The site on this target, a UPF0033 domain-containing protein, posed a problem of mixed chemistry. Its helices exposed nonpolar side chains beside acidic groups, arginines and glycine-rich backbone, and a binder had to cover the greasy surface without burying polar groups unpartnered.

Target sequence: MSKPLHADAEWDAGDLGCGELVLDLRKRLRAMPGGVLKVVARDIGASEDLPAWCRLTGNELLAHDPDTTSFWIRSRS

Starting minibinder, 76 residues: GEEEEEEDLREAIRKILEAIRLVRRKLERYLASGASAAAIARALLFFYILLIDIIEFARRRRRRRRRRRRRRRRAQ

Computed backbone of the complex, before any changes:
């Protein structure tokens, strides 16, 4: 059983991927400066795209659960 | 001054090159798998979003450094 991780908001991105995924992610993170967003992203590319996007843009990837395709991201703002 | 601004430019270029390699790898996989034009367009949008944020991040660092220098000069 996994421990619950803290999140200030949760977003089910469904099958969104690539540019559409990060465009919406960017909007949501900018609305919650310093906050932690839990993202559920089922697109197969998200496991590469979201860590890379966080690394390159300064947002912090706190955790990734591949079993639930969930990502916890802290907004750099 | 000039050395710090040059380092910011080099870091932004390095990040842009990394973004280019990431999107190139993504496009190569898409072409090998017969991906649609819509999938290719989504990968290009991903690249565009990365560029915007890389440039925005570099601008924030420049503003913070300029504010620190002004404060130090005023404290003298």

All structures and binding effects described here were computed, and none was measured. Substitutions were always in the binder, and target residues are labelled as such.

## Candidate 1: E18K/F57L

The predicted affinity of E18K/F57L roughly equalled that of the starting design, which remained the running best. K18, on the binder's first helix, lost the glutamate's salt bridge to target R55 but still lay against target L56. On the second helix, L57 touched target R76 as the phenylalanine had. Neither the bridge nor the ring appeared essential, although opposing effects could have cancelled.

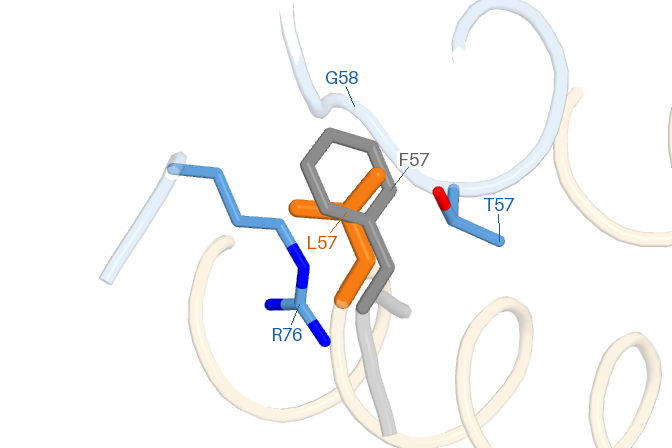
F57L near target T57, G58 and R76, with the old side chain gray, the new one orange and target residues blue. The close-ups each come from a single predicted structure, whose polar contacts are dashed; the description keeps to bonds found in a majority of the models.

## Candidate 2: L50G

Modelling placed L50G far below the running best. L50, on the second helix, had rested against target W53 and L56; with glycine, no reliable bound arrangement emerged. Removing the side chain probably left a hydrophobic patch uncovered and may also have loosened the helix.

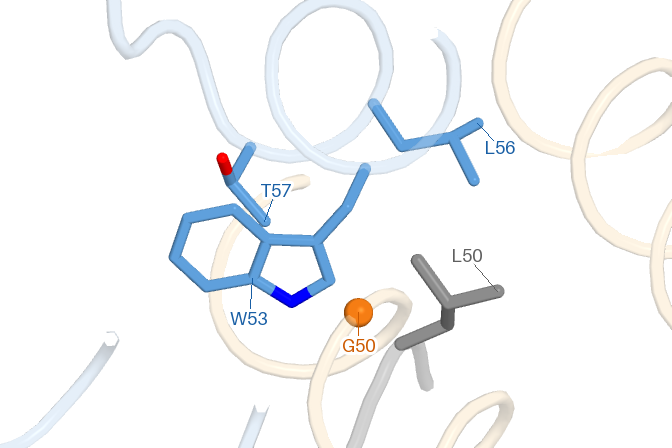
L50G with target W53, L56 and T57.

## Candidate 3: L22Y

L22Y was predicted to strengthen the interaction and became the running best. The first-helix leucine had simply leaned on target E48. Tyrosine hydrogen-bonded to the backbone of target E48 and D49 and to the D49 side chain, and it contacted target A52. These interactions apparently outweighed the loss of the salt bridge between binder R25 and target E48.

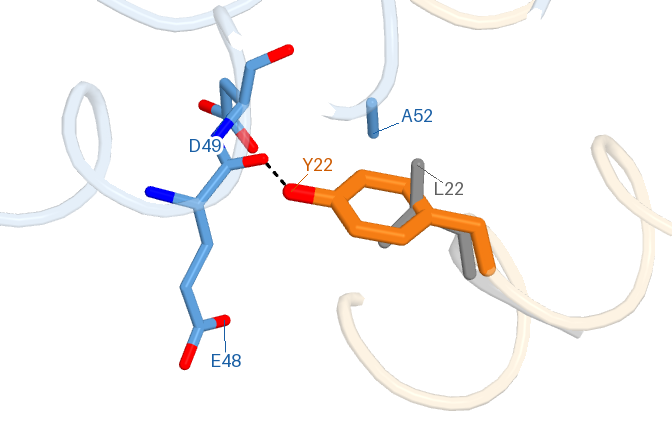
L22Y with target E48, D49 and A52.

## Candidate 4: F46R

Bearing F46R, the binder was expected to bind far less strongly than the running best. F46, on the second helix, had nestled among target C18, V22, D49 and W53, whereas the arginine variant could not be placed with confidence. Despite the nearby aspartate, this largely nonpolar pocket probably could not accommodate a buried charge.

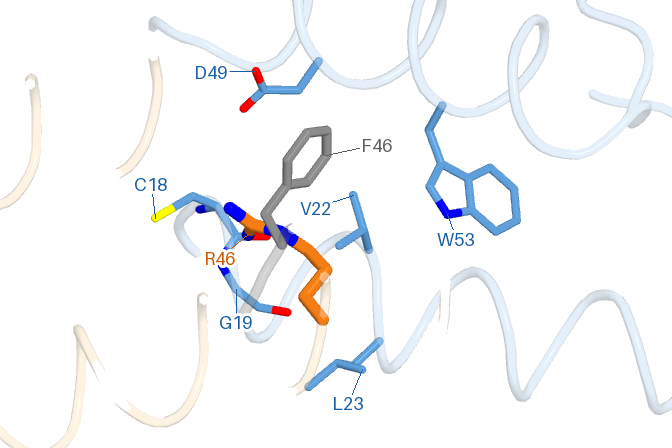
F46R with target C18, V22, D49, W53 and their neighbours.

## Candidate 5: R42D

R42D was computed to be strongly affinity-enhancing and was carried forward with L22Y. R42, on the second helix, had offered only a backbone-to-backbone hydrogen bond with target G19. Aspartate kept it, settled against target G17 and G19, and hydrogen-bonded to the backbone of target C18, G19 and E20. Those residues begin a helix, where exposed amide groups favor a negative partner, so the carboxylate likely served as a helix cap.

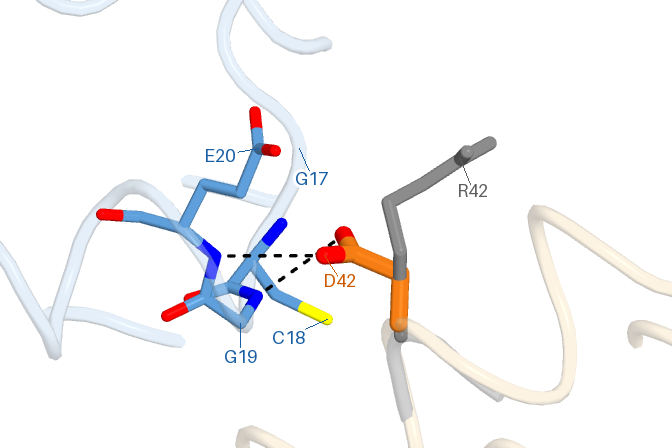
R42D with target G17, C18, G19 and E20.

## Candidate 6: A75H

In predicted binding, A75H was essentially unchanged, and it was not kept. Neither residue made a lasting target contact from the far end of the second helix.

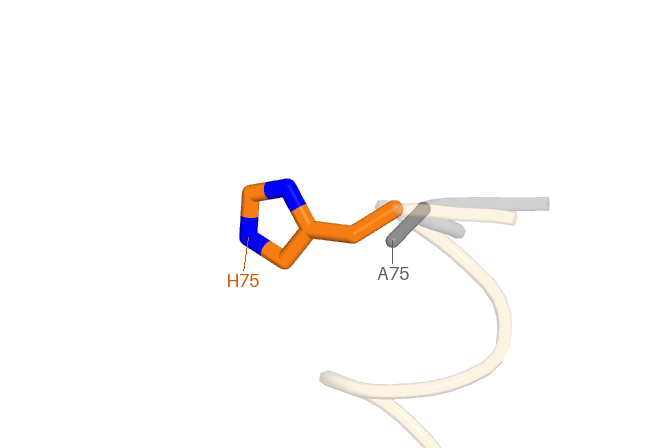
A75H, with the old binder laid onto the new pose and no target residue close enough to draw.

## Candidate 7: D53G/F57L

The modelled affinity of D53G/F57L exceeded that of the running best, and both substitutions were retained. D53 had contacted target T57 and formed a salt bridge with target R26; glycine only grazed that threonine. L57 lay against target T57 and G58, where F57 had touched target R76. Binder I49 and I52 gained contact with target R26, and binder R60 no longer sat near the like charge of target R76, though Y22 lost its packing against target E48.

The smaller side chains may have let the second helix seat more closely. Neither substitution was tested alone, so neither could take the credit.

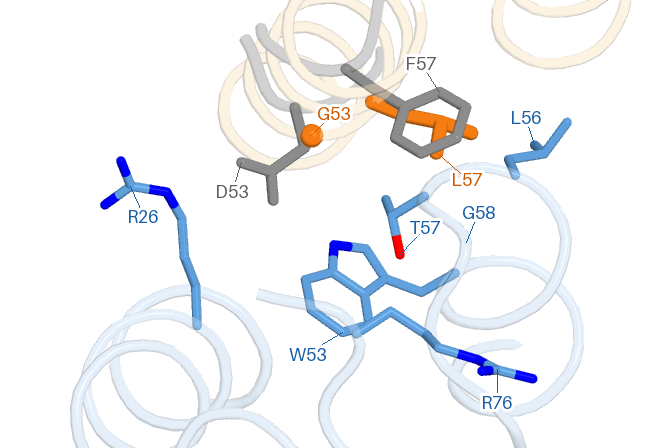
D53G/F57L with target R26, T57, G58, R76 and their neighbours.

## Candidate 8: F47L

Calculation put F47L about level with the running best, which stood. Although adjacent to binder F46, position 47 had no persistent target contact with either side chain.

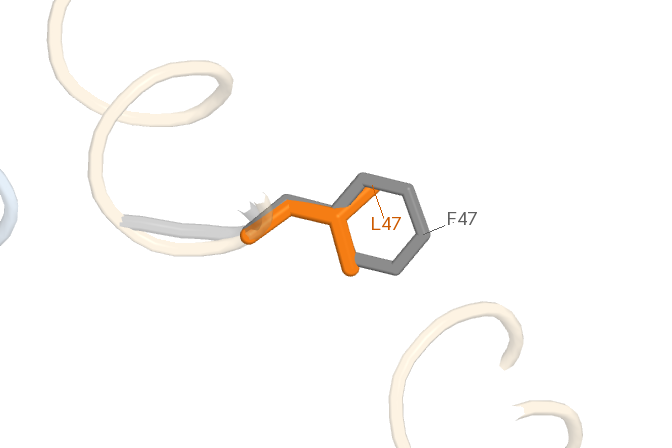
F47L, with no target residue near enough to show.

## Candidate 9: E56D/R67A

E56D/R67A was predicted to leave the interaction much as it was, and was set aside. The shorter aspartate preserved the salt bridges from the second helix to target R26 and R30. Position 67 had no stable target contact before or after.

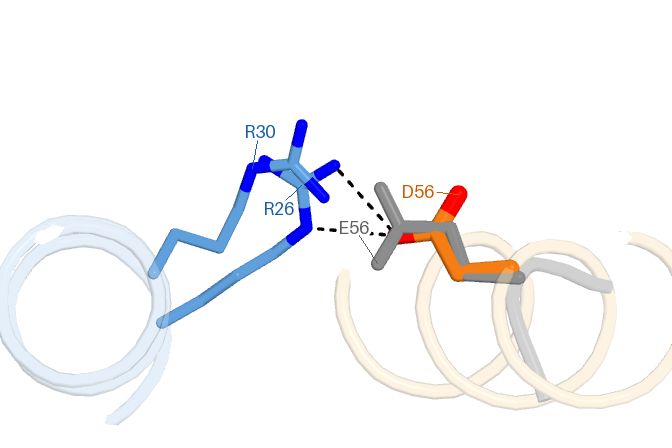
E56D with target R26 and R30.

## Candidate 10: R73Q

With R73Q, the binder was expected to bind about as strongly as the running best, which stayed in place. Neither side chain, late in the second helix, engaged the target consistently.

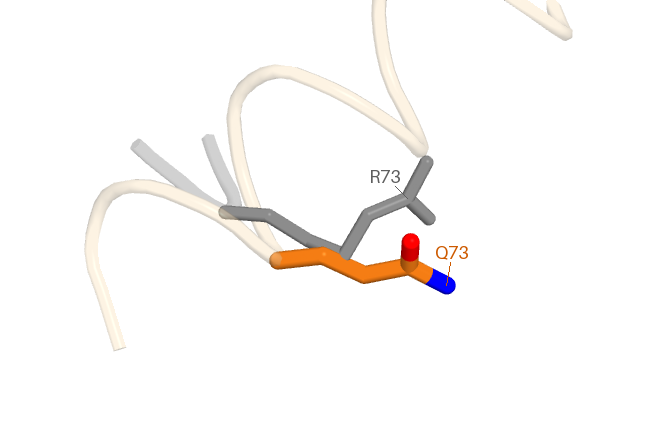
R73Q, with no target residue within drawing range.

## Candidate 11: E56D/R74Q

E56D/R74Q was modelled as affinity-preserving and was not adopted. D56 again paired with target R26 and R30, while neither arginine nor glutamine at position 74 held a target contact.

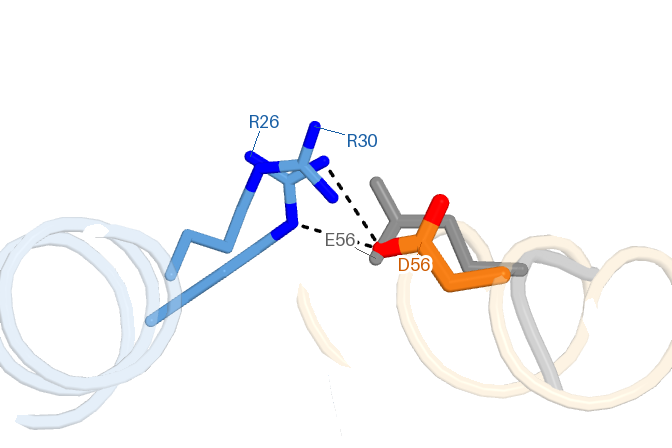
E56D beside target R26 and R30.

## Candidate 12: E56D

In computed binding, E56D alone was about unchanged, so glutamate stayed. Both acids bridged to target R26 and R30, suggesting that these flexible arginines could adjust to either side-chain length.

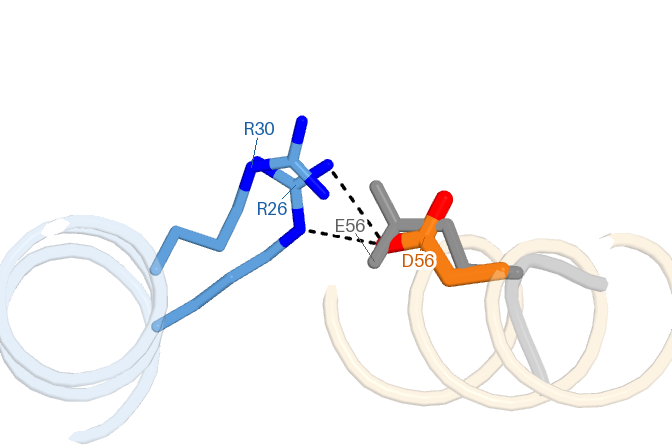
E56D and the target arginines R26 and R30.

## Candidate 13: K26D/L57H

The predicted affinity of K26D/L57H trailed that of the running best by a wide margin. K26, on the first helix, had touched target C18 and formed a salt bridge with target D49; D26 instead put a negative charge near that acid. Binder Y22 lost its hydrogen bonds to target E48 and D49, although binder R25 regained its bridge to target E48. H57 kept the leucine's contacts with target T57 and G58. Repulsion at position 26 was a plausible cause, but the histidine's share could not be separated.

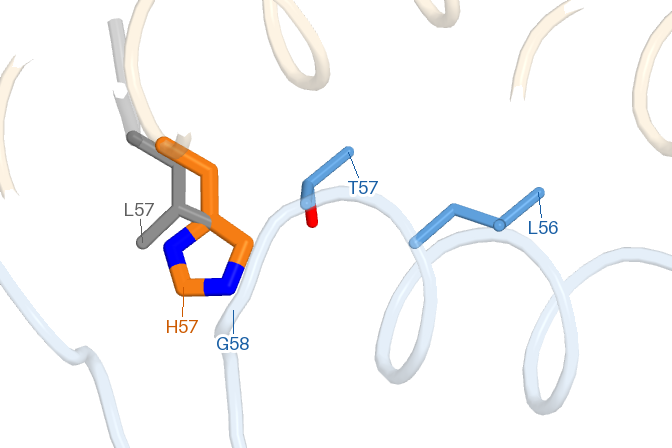
L57H with target L56, T57 and G58.

## Candidate 14: E18S

Modelling placed E18S roughly level with the running best, and it was dropped. Serine gave up the salt bridge to target R55 and only brushed target L56, while binder R60 came near the like charge of target R76. As in candidate 1, the bridge seemed dispensable.

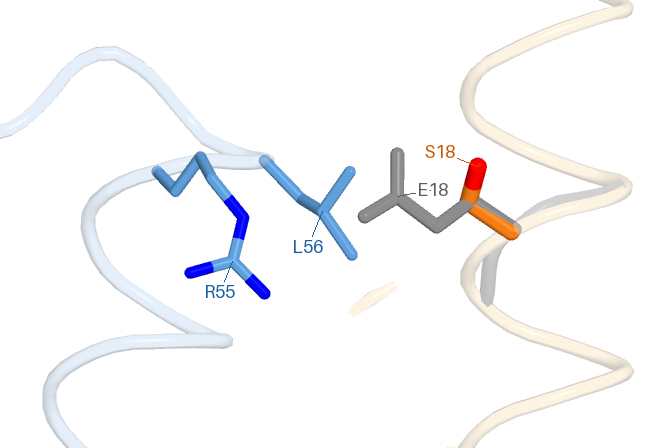
E18S with target R55 and L56.

## Candidate 15: L17E/E56D

L17E/E56D had little computed effect on the interaction and was not carried forward. Position 17, on the first helix, had no regular target partner in either form. D56 maintained the bridges to target R26 and R30, and Y22 regained packing against target E48 without evident benefit.

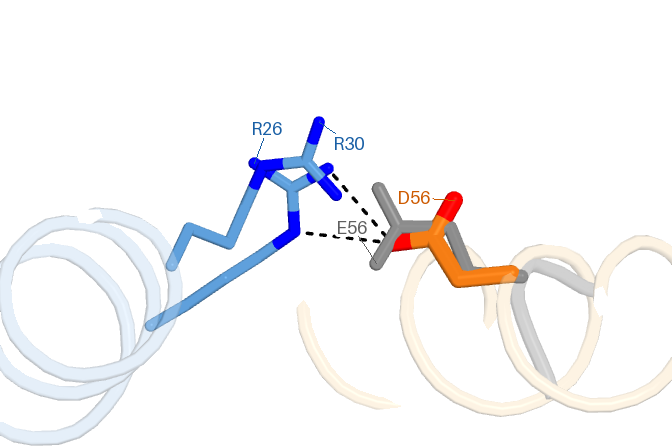
E56D alongside target R26 and R30.

## Candidate 16: F46H

Carrying F46H, the binder was predicted to bind less strongly than the running best. Histidine still met target C18, V22 and D49 but lost target W53. Binder Y22 also lost its hydrogen bond to the backbone of target E48, and binder D42 came close to the like-charged target E20. The smaller, more polar ring probably suited the pocket less well than phenylalanine, though the penalty was milder than arginine's.

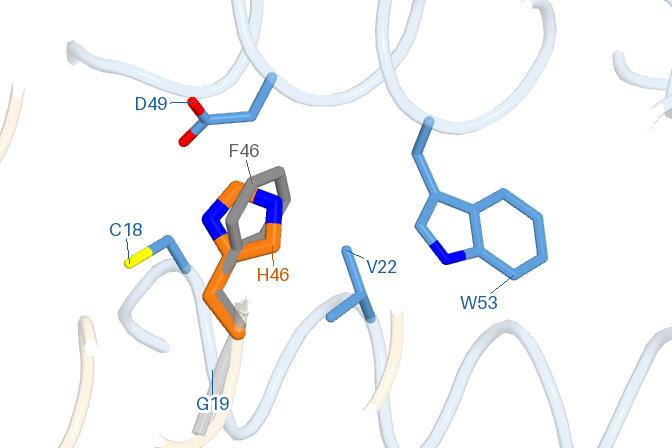
F46H with target C18, G19, V22, D49 and W53.

## The final design

The best design was candidate 7, carrying L22Y/R42D/D53G/F57L. It was predicted to bind far better than the start, with a confidently modelled interface.

Final sequence: GEEEEEEDLREAIRKILEAIRYVRRKLERYLASGASAAAIADALLFFYILLIGIIELARRRRRRRRRRRRRRRRAQ

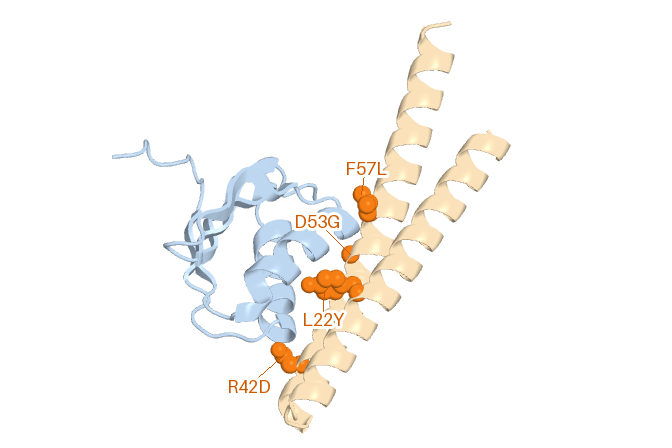
The final complex, with the target pale blue, the binder pale orange and side chains differing from the start as orange spheres.

## What this target wants

The predictions favored a hydrophobic centre, with binder F46 among target C18, V22 and W53, and binder L50 against target W53 and L56. Around it, they favored side chains that hydrogen-bond to target backbone: aspartate at binder position 42 for the helix beginning at target C18, and tyrosine at 22 for target E48 and D49. Glycine at 53 and leucine at 57 were favored as a pair.

The best model also kept complementary charges, with binder K26 facing target D49 and an acid at 56, where either length served, facing target R26 and R30. Changes at binder position 18 or away from the interface made little predicted difference. The predictions argued against a charged or polar replacement for F46, removal of the L50 side chain, and an acid at 26, at least when combined with histidine at 57.